The target is an SMI1/KNR4 family protein from Flavobacteriaceae, or possibly one domain of it.

Target sequence: MTAAEFKKEWKPDDFFGWTEFSPEQLKRTTLSVSTKDFLKGGFPENAAPFLSFGLGDFGGKFRTVSEYYNGYHSLGTDAGKYWVFGVDGAGNPICMDAGTNDRIVLLDHEDKFQLDSIINKNVAELARCLVAYKKINEQIRAEFGQRGIADAKYSPKHIAELQKAFQEINPDIFTESDFWRDSIDDLLQNC

The starting design is a helical minibinder of 63 residues: SDKEEILEFAAELLSKGLTEKQMLDSFFDYIEENFDIDDLSEGQGDAVDFVVFQIFAFAKRRQ

Computed backbone of the complex, before any changes:
């Protein structure tokens, strides 16, 4: 999936913004050319299942974990390689790990920003997974109304469609991504 | 903005020591009072789902 295809499939709306990363913002990072080229097309400000992206909470600037959190917490040795570009609902940073080919990781802000989970192997794969998640949420809303997810009105069949979509994106996703595996398990436990 | 108001309402809910069900019910009461819940845009529906997942994450961490 290209960055242009991502934005087209996402269909940005005035209610939730679309954030763009400038060449000037990206220039200071140690991210790969392919990662930078993808990010130049932008990213959603918010995405299910409670992920937020953008530099607004970070002073409009790409920073490593060591640069941003150095004054507040004891940091591990990999903190200089984690480029922050988002946050989850608990305040854990979402990072691109320049030490492992820009894979997407979630760090534990309560445990020295140690690796909490692996989300995706790169930003393009993350984008595909976010689109798939958005589409199943839209289907559940269409079938059961706005409380379809909150009241667990969906069935294992809906979740199987999401699992299939994730495996079409990456056949190994449930062994490589503890984040997406746990997300699927949580949805299945509710239905 | 509507986005800011929804997110501020959600943050206040999380501070009140409510159960998961109470947070969800209060949030949907807010949405029903301020929006046409039967005719939300795709973006408004995505915002509603975002807050639902926020409530799930917060309730799970309290366990």
């Amino acid at each position: 999936m290209t960055a242009a295809e991502f934005k087209k499939e996402w269909k940005p709306d005035d209610f939730f913004g679309w954030t763009e990363f400038s060449p000037e913002q990206l220039k200071r990072t140690t991210l790969s050319v392919s990662t930078k080229d993808f990010l130049k097309g932008g990213f959603p400000e918010n995405a299910a299942p409670f992920l937020s992206f953008g530099l607004g909470d970070f002073g409009g600037k790409f920073r490593t974990v060591s640069e941003y959190y150095n004054g507040y917490h004891s940091l591990g040795t990999d903190a200089g390689k984690y480029w922050v570009f988002g946050v989850d609902g608990a305040g854990n940073p979402i990072c691109m790990d320049a030490g492992t080919n820009d894979r997407i990781v979630l760090l534990d802000h309560e445990d020295k920003f140690q690796l909490d989970s692996i989300i995706n192997k790169n930003v393009a794969e993350l984008a595909r997974c976010l689109v798939a998640y958005k589409k199943i949420n839209e289907q559940i809303r269409a079938e059961f109304g706005q409380r379809g997810i909150a009241d667990a009105k969906y069935s294992p069949k809906h979740i199987a469609e999401l699992q299939k979509a994730f495996q079409e994106i990456n056949p190994d996703i449930f062994t490589e991504s503890d984040f997406w595996r746990d997300s699927i398990d949580d949805l299945l436990q509710n239905c | 903005s509507d986005k800011e108001e929804i997110l501020e309402f959600a943050a206040e809910l999380l501070s009140k020591g409510l159960t998961e069900k109470q947070m969800l019910d209060s949030f949907f009461d807010y949405i029903e009072e301020n929006f046409d819940i039967d005719d939300l845009s795709e973006g408004q529906g995505d915002a509603v789902d975002f807050v639902v997942f926020q409530i799930f994450a917060f309730a799970k961490r309290r366990q």

The site combines exposed loops, carrying Phe15, Phe16, Phe50 and the stretch from Gln146 to Ala150, with a charged helix bearing Lys134, Glu138 and Arg141. The binder meets it mostly through its third helix. All structures and binding outcomes here are computed, not measured.

The running best begins as the starting design, whose Gln54, on the third helix, rests against target Phe50. I'm curious: does Q54F leave the target bound more firmly? No, about as firmly, by prediction. The new ring touches target Gly89 instead, while binder Ala57 picks up Phe50, apparently an even trade.

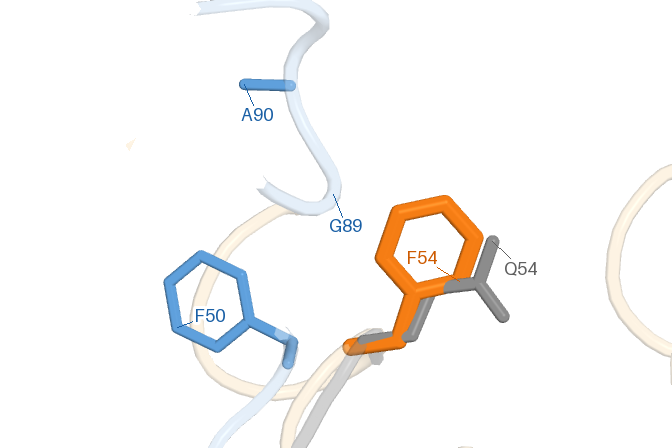
Q54F near target Phe50, Gly89 and Ala90, with the old side chain gray, the new one orange and target residues blue. Only one of the repeated predictions is pictured each time, with dashes for its possible hydrogen bonds; the text follows the consensus of the predictions, so the two can differ.

Phe28, on the binder's second helix, lies against target Gln146, Arg147 and Ala150. Which binds more tightly, F28L or the running best? The running best, in the model. Leucine keeps only Arg147, and binder Leu24 and Phe56 lose target Ala150. The smaller side chain probably underfills this spot.

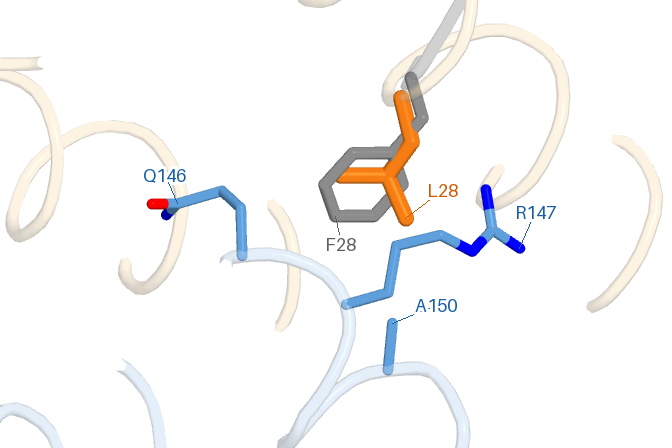
F28L with target Gln146, Arg147 and Ala150.

Near the end of the third helix, binder Lys60 forms a salt bridge with target Asp186. Would you expect K60E to loosen the hold? Yes, it is predicted to loosen. Glutamate puts a negative charge beside Asp186, likely turning attraction into repulsion.

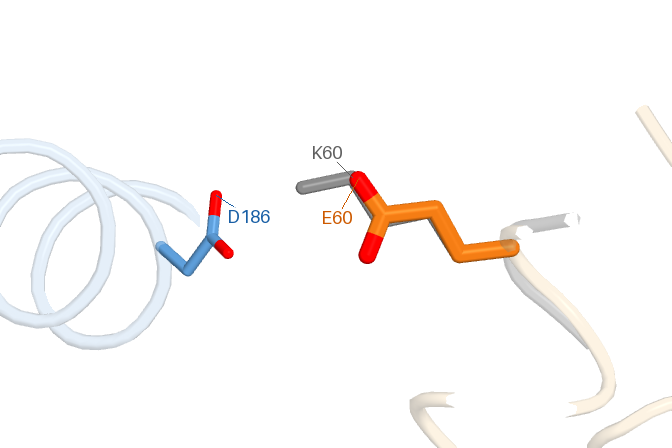
K60E beside target Asp186.

Binder Glu42, early in the third helix, sits near the similarly charged target Glu138. Would E42A be a step backward? No, the prediction is more like standing still. Alanine removes that pairing and only grazes target Arg141, which suggests the repulsion costs little.

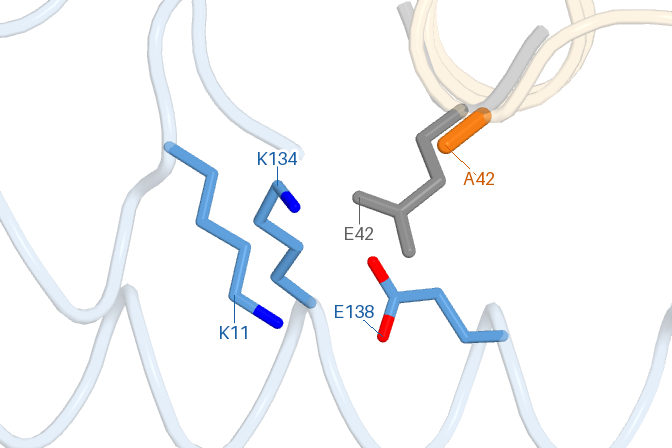
E42A with target Lys11, Lys134 and Glu138.

Midway along the same helix, binder Val52 touches target Ala150. Does V52F give a firmer grip? No, the predicted grip is far weaker. The ring reaches target Ile149 as well as Ala150, but binder Phe53 and Phe56 lose Ile149, and Leu24 loses Ala150. The added bulk seems to crowd out its neighbors.

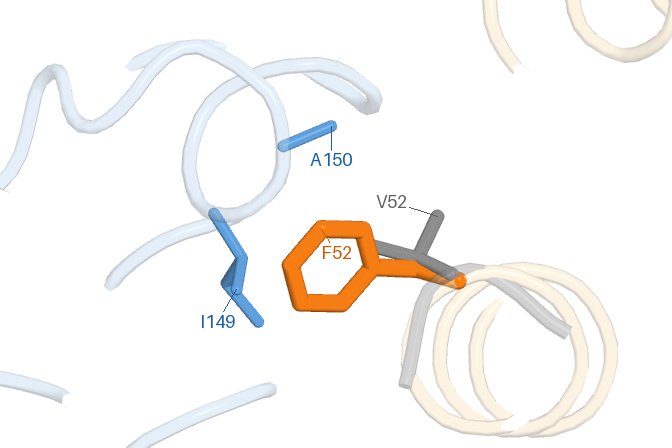
V52F against target Ile149 and Ala150.

Back at binder Lys60, the partner of target Asp186, compare K60L with the running best: which holds more tightly? The running best is predicted to. Leucine finds no lasting contact with the target. Since a neutral replacement also falls short, the salt bridge itself appears to be worth having.

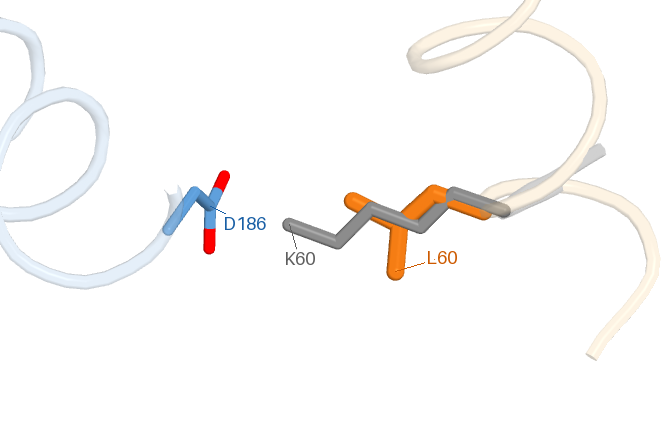
K60L near target Asp186.

Would you expect Q54N, which shortens the binder glutamine resting on target Phe50, to loosen the hold? No, it tightens the modelled hold, and Q54N joins the running best. Asparagine keeps that contact, binder Ala57 joins it, and the binder's own Phe50 reaches target Leu51, though Leu24 loses target Ala150. The shorter amide may let the helix settle closer.

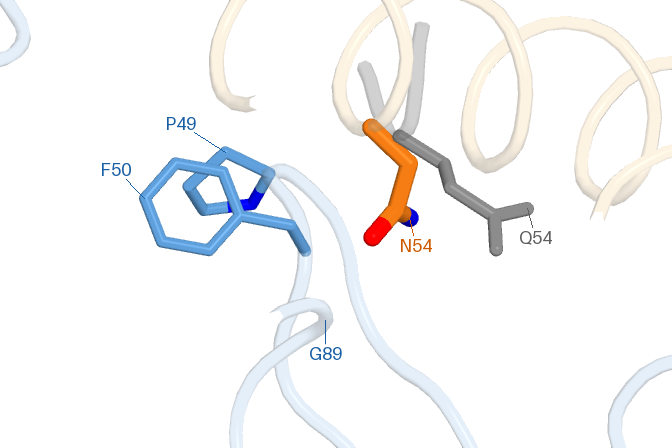
Q54N with target Pro49, Phe50 and Gly89.

Asp49, on the binder's third helix, makes a salt bridge to target Arg141. Would D49K be a step backward? Yes, predicted binding worsens greatly. The model cannot place this design with confidence, so its contacts are unknown. A lysine facing an arginine would plausibly repel where aspartate attracts.

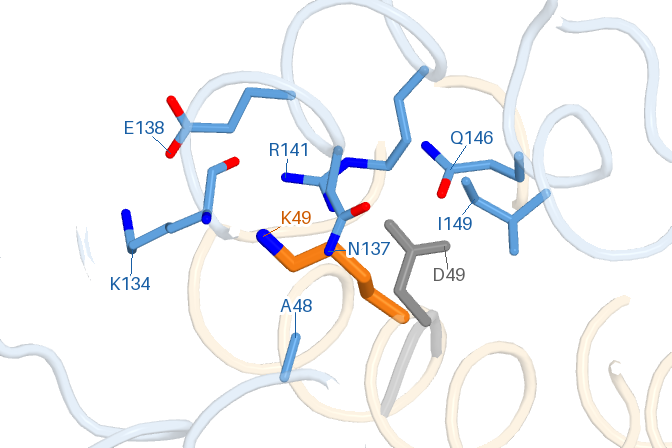
D49K laid onto the earlier design's pose, among target Ala48, Lys134, Asn137, Glu138, Arg141, Gln146 and Ile149.

One turn away, binder Asp46 forms salt bridges with target Lys134 and Arg141, touches Phe16 and lies near Glu138. I wonder, does D46E leave the target more firmly bound? No, far less firmly in the prediction, and no reliable arrangement emerges. The charge is unchanged, so length is the likely trouble: an extra carbon may push the carboxylate out of position.

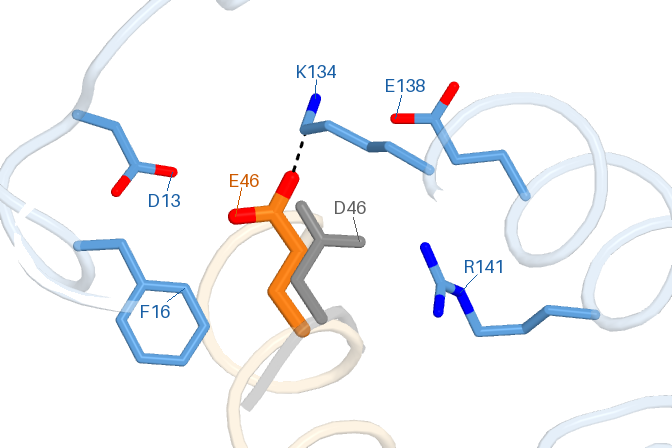
D46E with target Asp13, Phe16, Lys134, Glu138 and Arg141.

F28W enlarges the binder ring that meets target Gln146, Arg147 and Ala150. Which binds more tightly, this design or the running best? The running best, by a wide computed margin. The tryptophan design has no trustworthy placement on the target. With leucine also losing ground, this spot seems sized for phenylalanine.

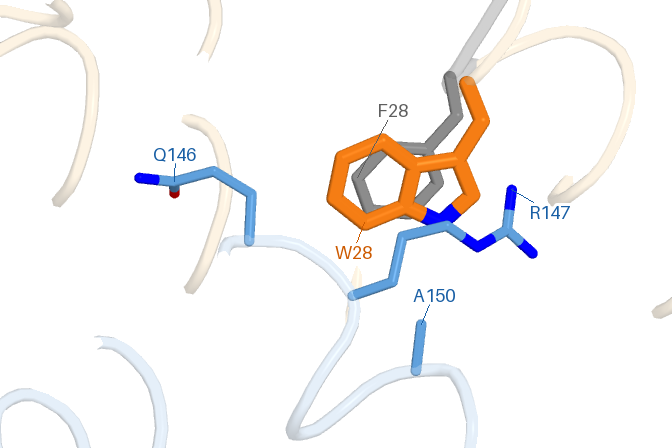
F28W laid onto the earlier design's pose, with target Gln146, Arg147 and Ala150.

At the start of the first helix, binder Asp2 leans on target Phe15. Would you expect D2E to loosen the hold? No, it is predicted to tighten it, and the running best now carries Q54N and D2E. Glutamate still touches Phe15, and binder Leu24 regains target Ala150. The contacts explain little, though glutamate's greater length and preference for helices may help.

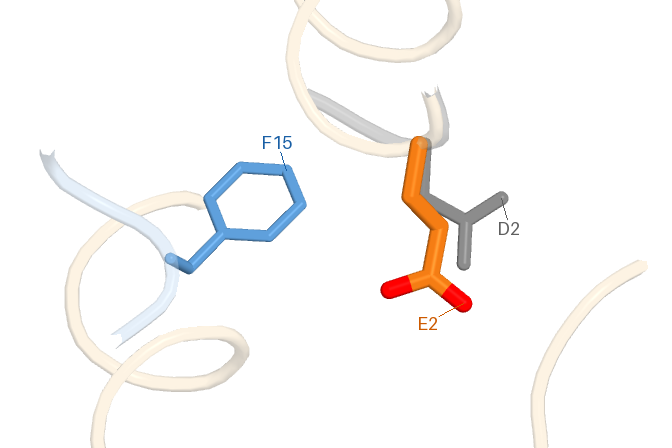
D2E beside target Phe15.

Binder Leu7, also on the first helix, has no consistent contact with the target. Would L7A be a step backward? Yes, a large one by prediction. Alanine makes no contact either, but binder Lys3 loses its hydrogen bond to target Asn46, and binder Phe53 loses target Leu187. Leucine probably supports the binder's own core, keeping the interface helices in place.

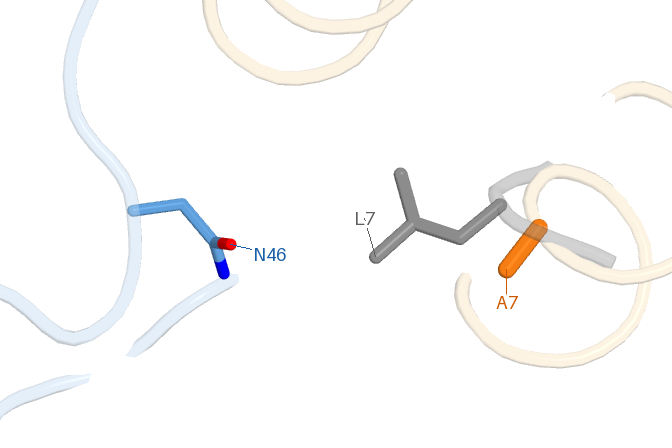
L7A with target Asn46.

Binder position 54 now holds asparagine, against target Phe50. Does N54F bind more firmly than the running best? No, less firmly in the model. As before, the ring trades Phe50 for target Gly89. Phenylalanine only matched glutamine, so it makes sense that it trails asparagine.

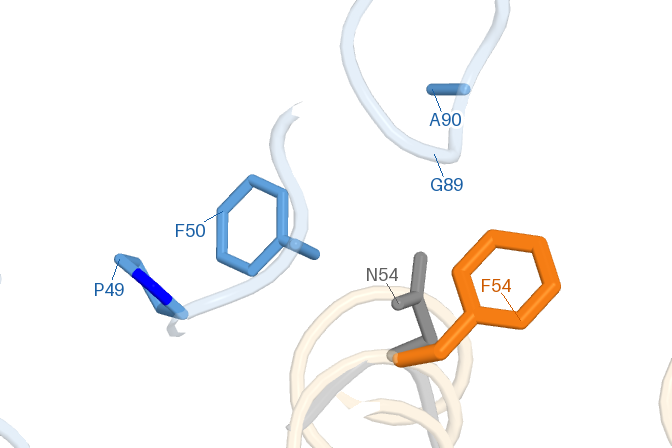
N54F with target Pro49, Phe50, Gly89 and Ala90.

Ala47, on the binder's third helix, touches target Phe15 and Phe16. Compare A47L with the running best: which binds more tightly? A47L is predicted to, and it is carried forward with Q54N and D2E. Leucine meets the same rings, while binder Glu42 and Asp46 nestle against target Glu138 and Lys134, respectively. The larger hydrophobic side chain likely covers the aromatic patch more fully.

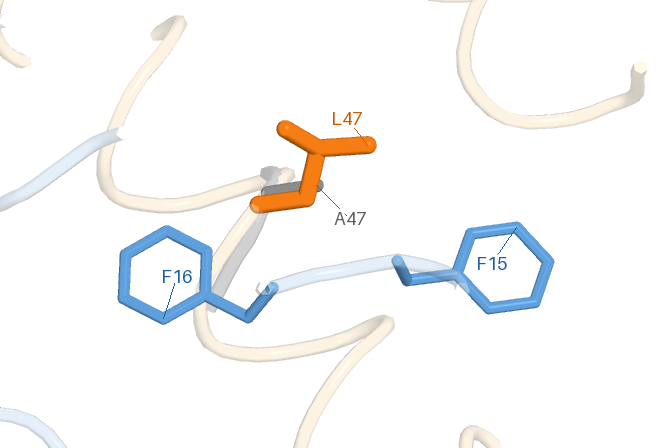
A47L against target Phe15 and Phe16.

With binder Glu42 now touching target Glu138, would you expect the charge reversal E42R to loosen the hold? Yes, the computed hold loosens. Arginine turns toward target Lys11, hydrogen bonding to its backbone, and forms a salt bridge with target Asp13. But it also approaches the positive Lys134, and binder Phe50 loses target Phe16. Those costs may outweigh the new bonds.

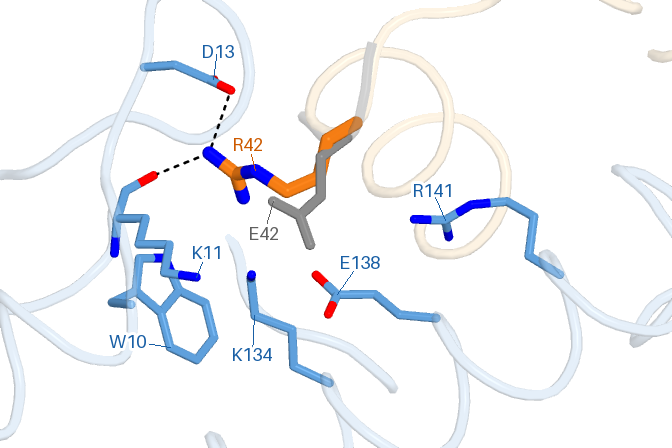
E42R among target Trp10, Lys11, Asp13, Lys134, Glu138 and Arg141.

Binder Gly45, on the third helix, hydrogen bonds to target Arg141 through its backbone. Would G45Q be a step backward? No, predicted binding stays about level, so glycine remains. Glutamine touches and hydrogen bonds with target Arg141 and Gln146, but binder Glu42 leaves Glu138 and Asp46 sits less snugly against Lys134. Gains and losses seem to cancel.

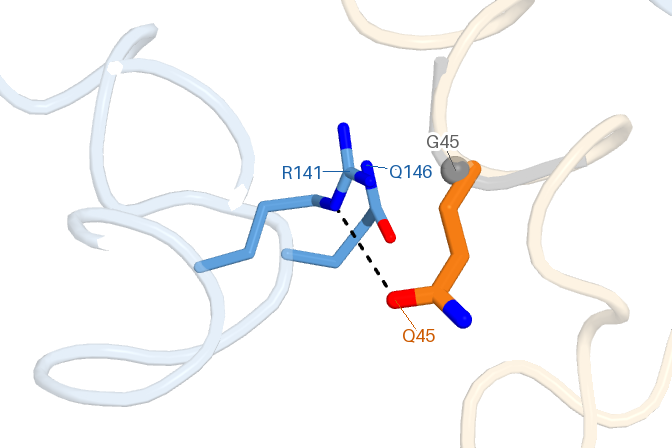
G45Q with target Arg141 and Gln146.

The best design overall carries D2E, A47L and Q54N. It is predicted to bind far better than the start, with a confidently modelled interface.

Final sequence: SEKEEILEFAAELLSKGLTEKQMLDSFFDYIEENFDIDDLSEGQGDLVDFVVFNIFAFAKRRQ

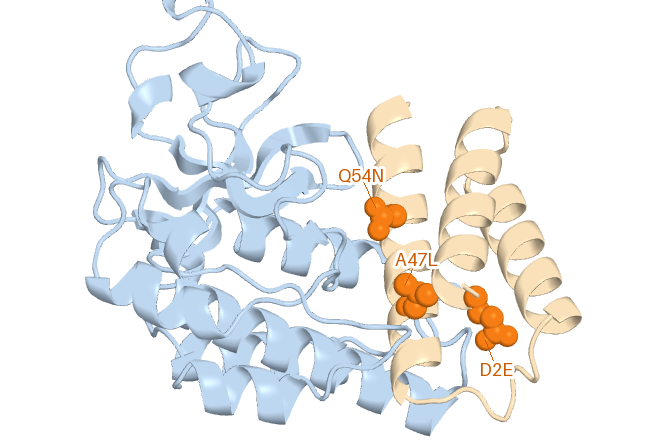
The final complex, with the target pale blue, the binder pale orange and side chains that differ from the start as orange spheres.

So what does this target want? The predictions favor well-placed opposite charges: binder Asp46 and Asp49 facing target Lys134 and Arg141, and binder Lys60 facing target Asp186. They also favor side chains sized to their spots. On the binder, that means phenylalanine at 28 against the Gln146 to Ala150 loop, compact valine at 52, leucine at 47 over Phe15 and Phe16, glutamate at 2 beside Phe15, and asparagine at 54 against target Phe50. Binder Phe50, Phe53 and Phe56 supply much of the remaining hydrophobic contact, though no mutation tests them.

Binder position 42 tolerates alanine and position 45 glutamine, without predicted gain. The predictions argue against reversing the charge at 42, 49 or 60, removing it at 60, lengthening Asp46, resizing Phe28, or putting a bulky ring at 52 or 54. They also favor keeping Leu7, which appears to support the interface from behind.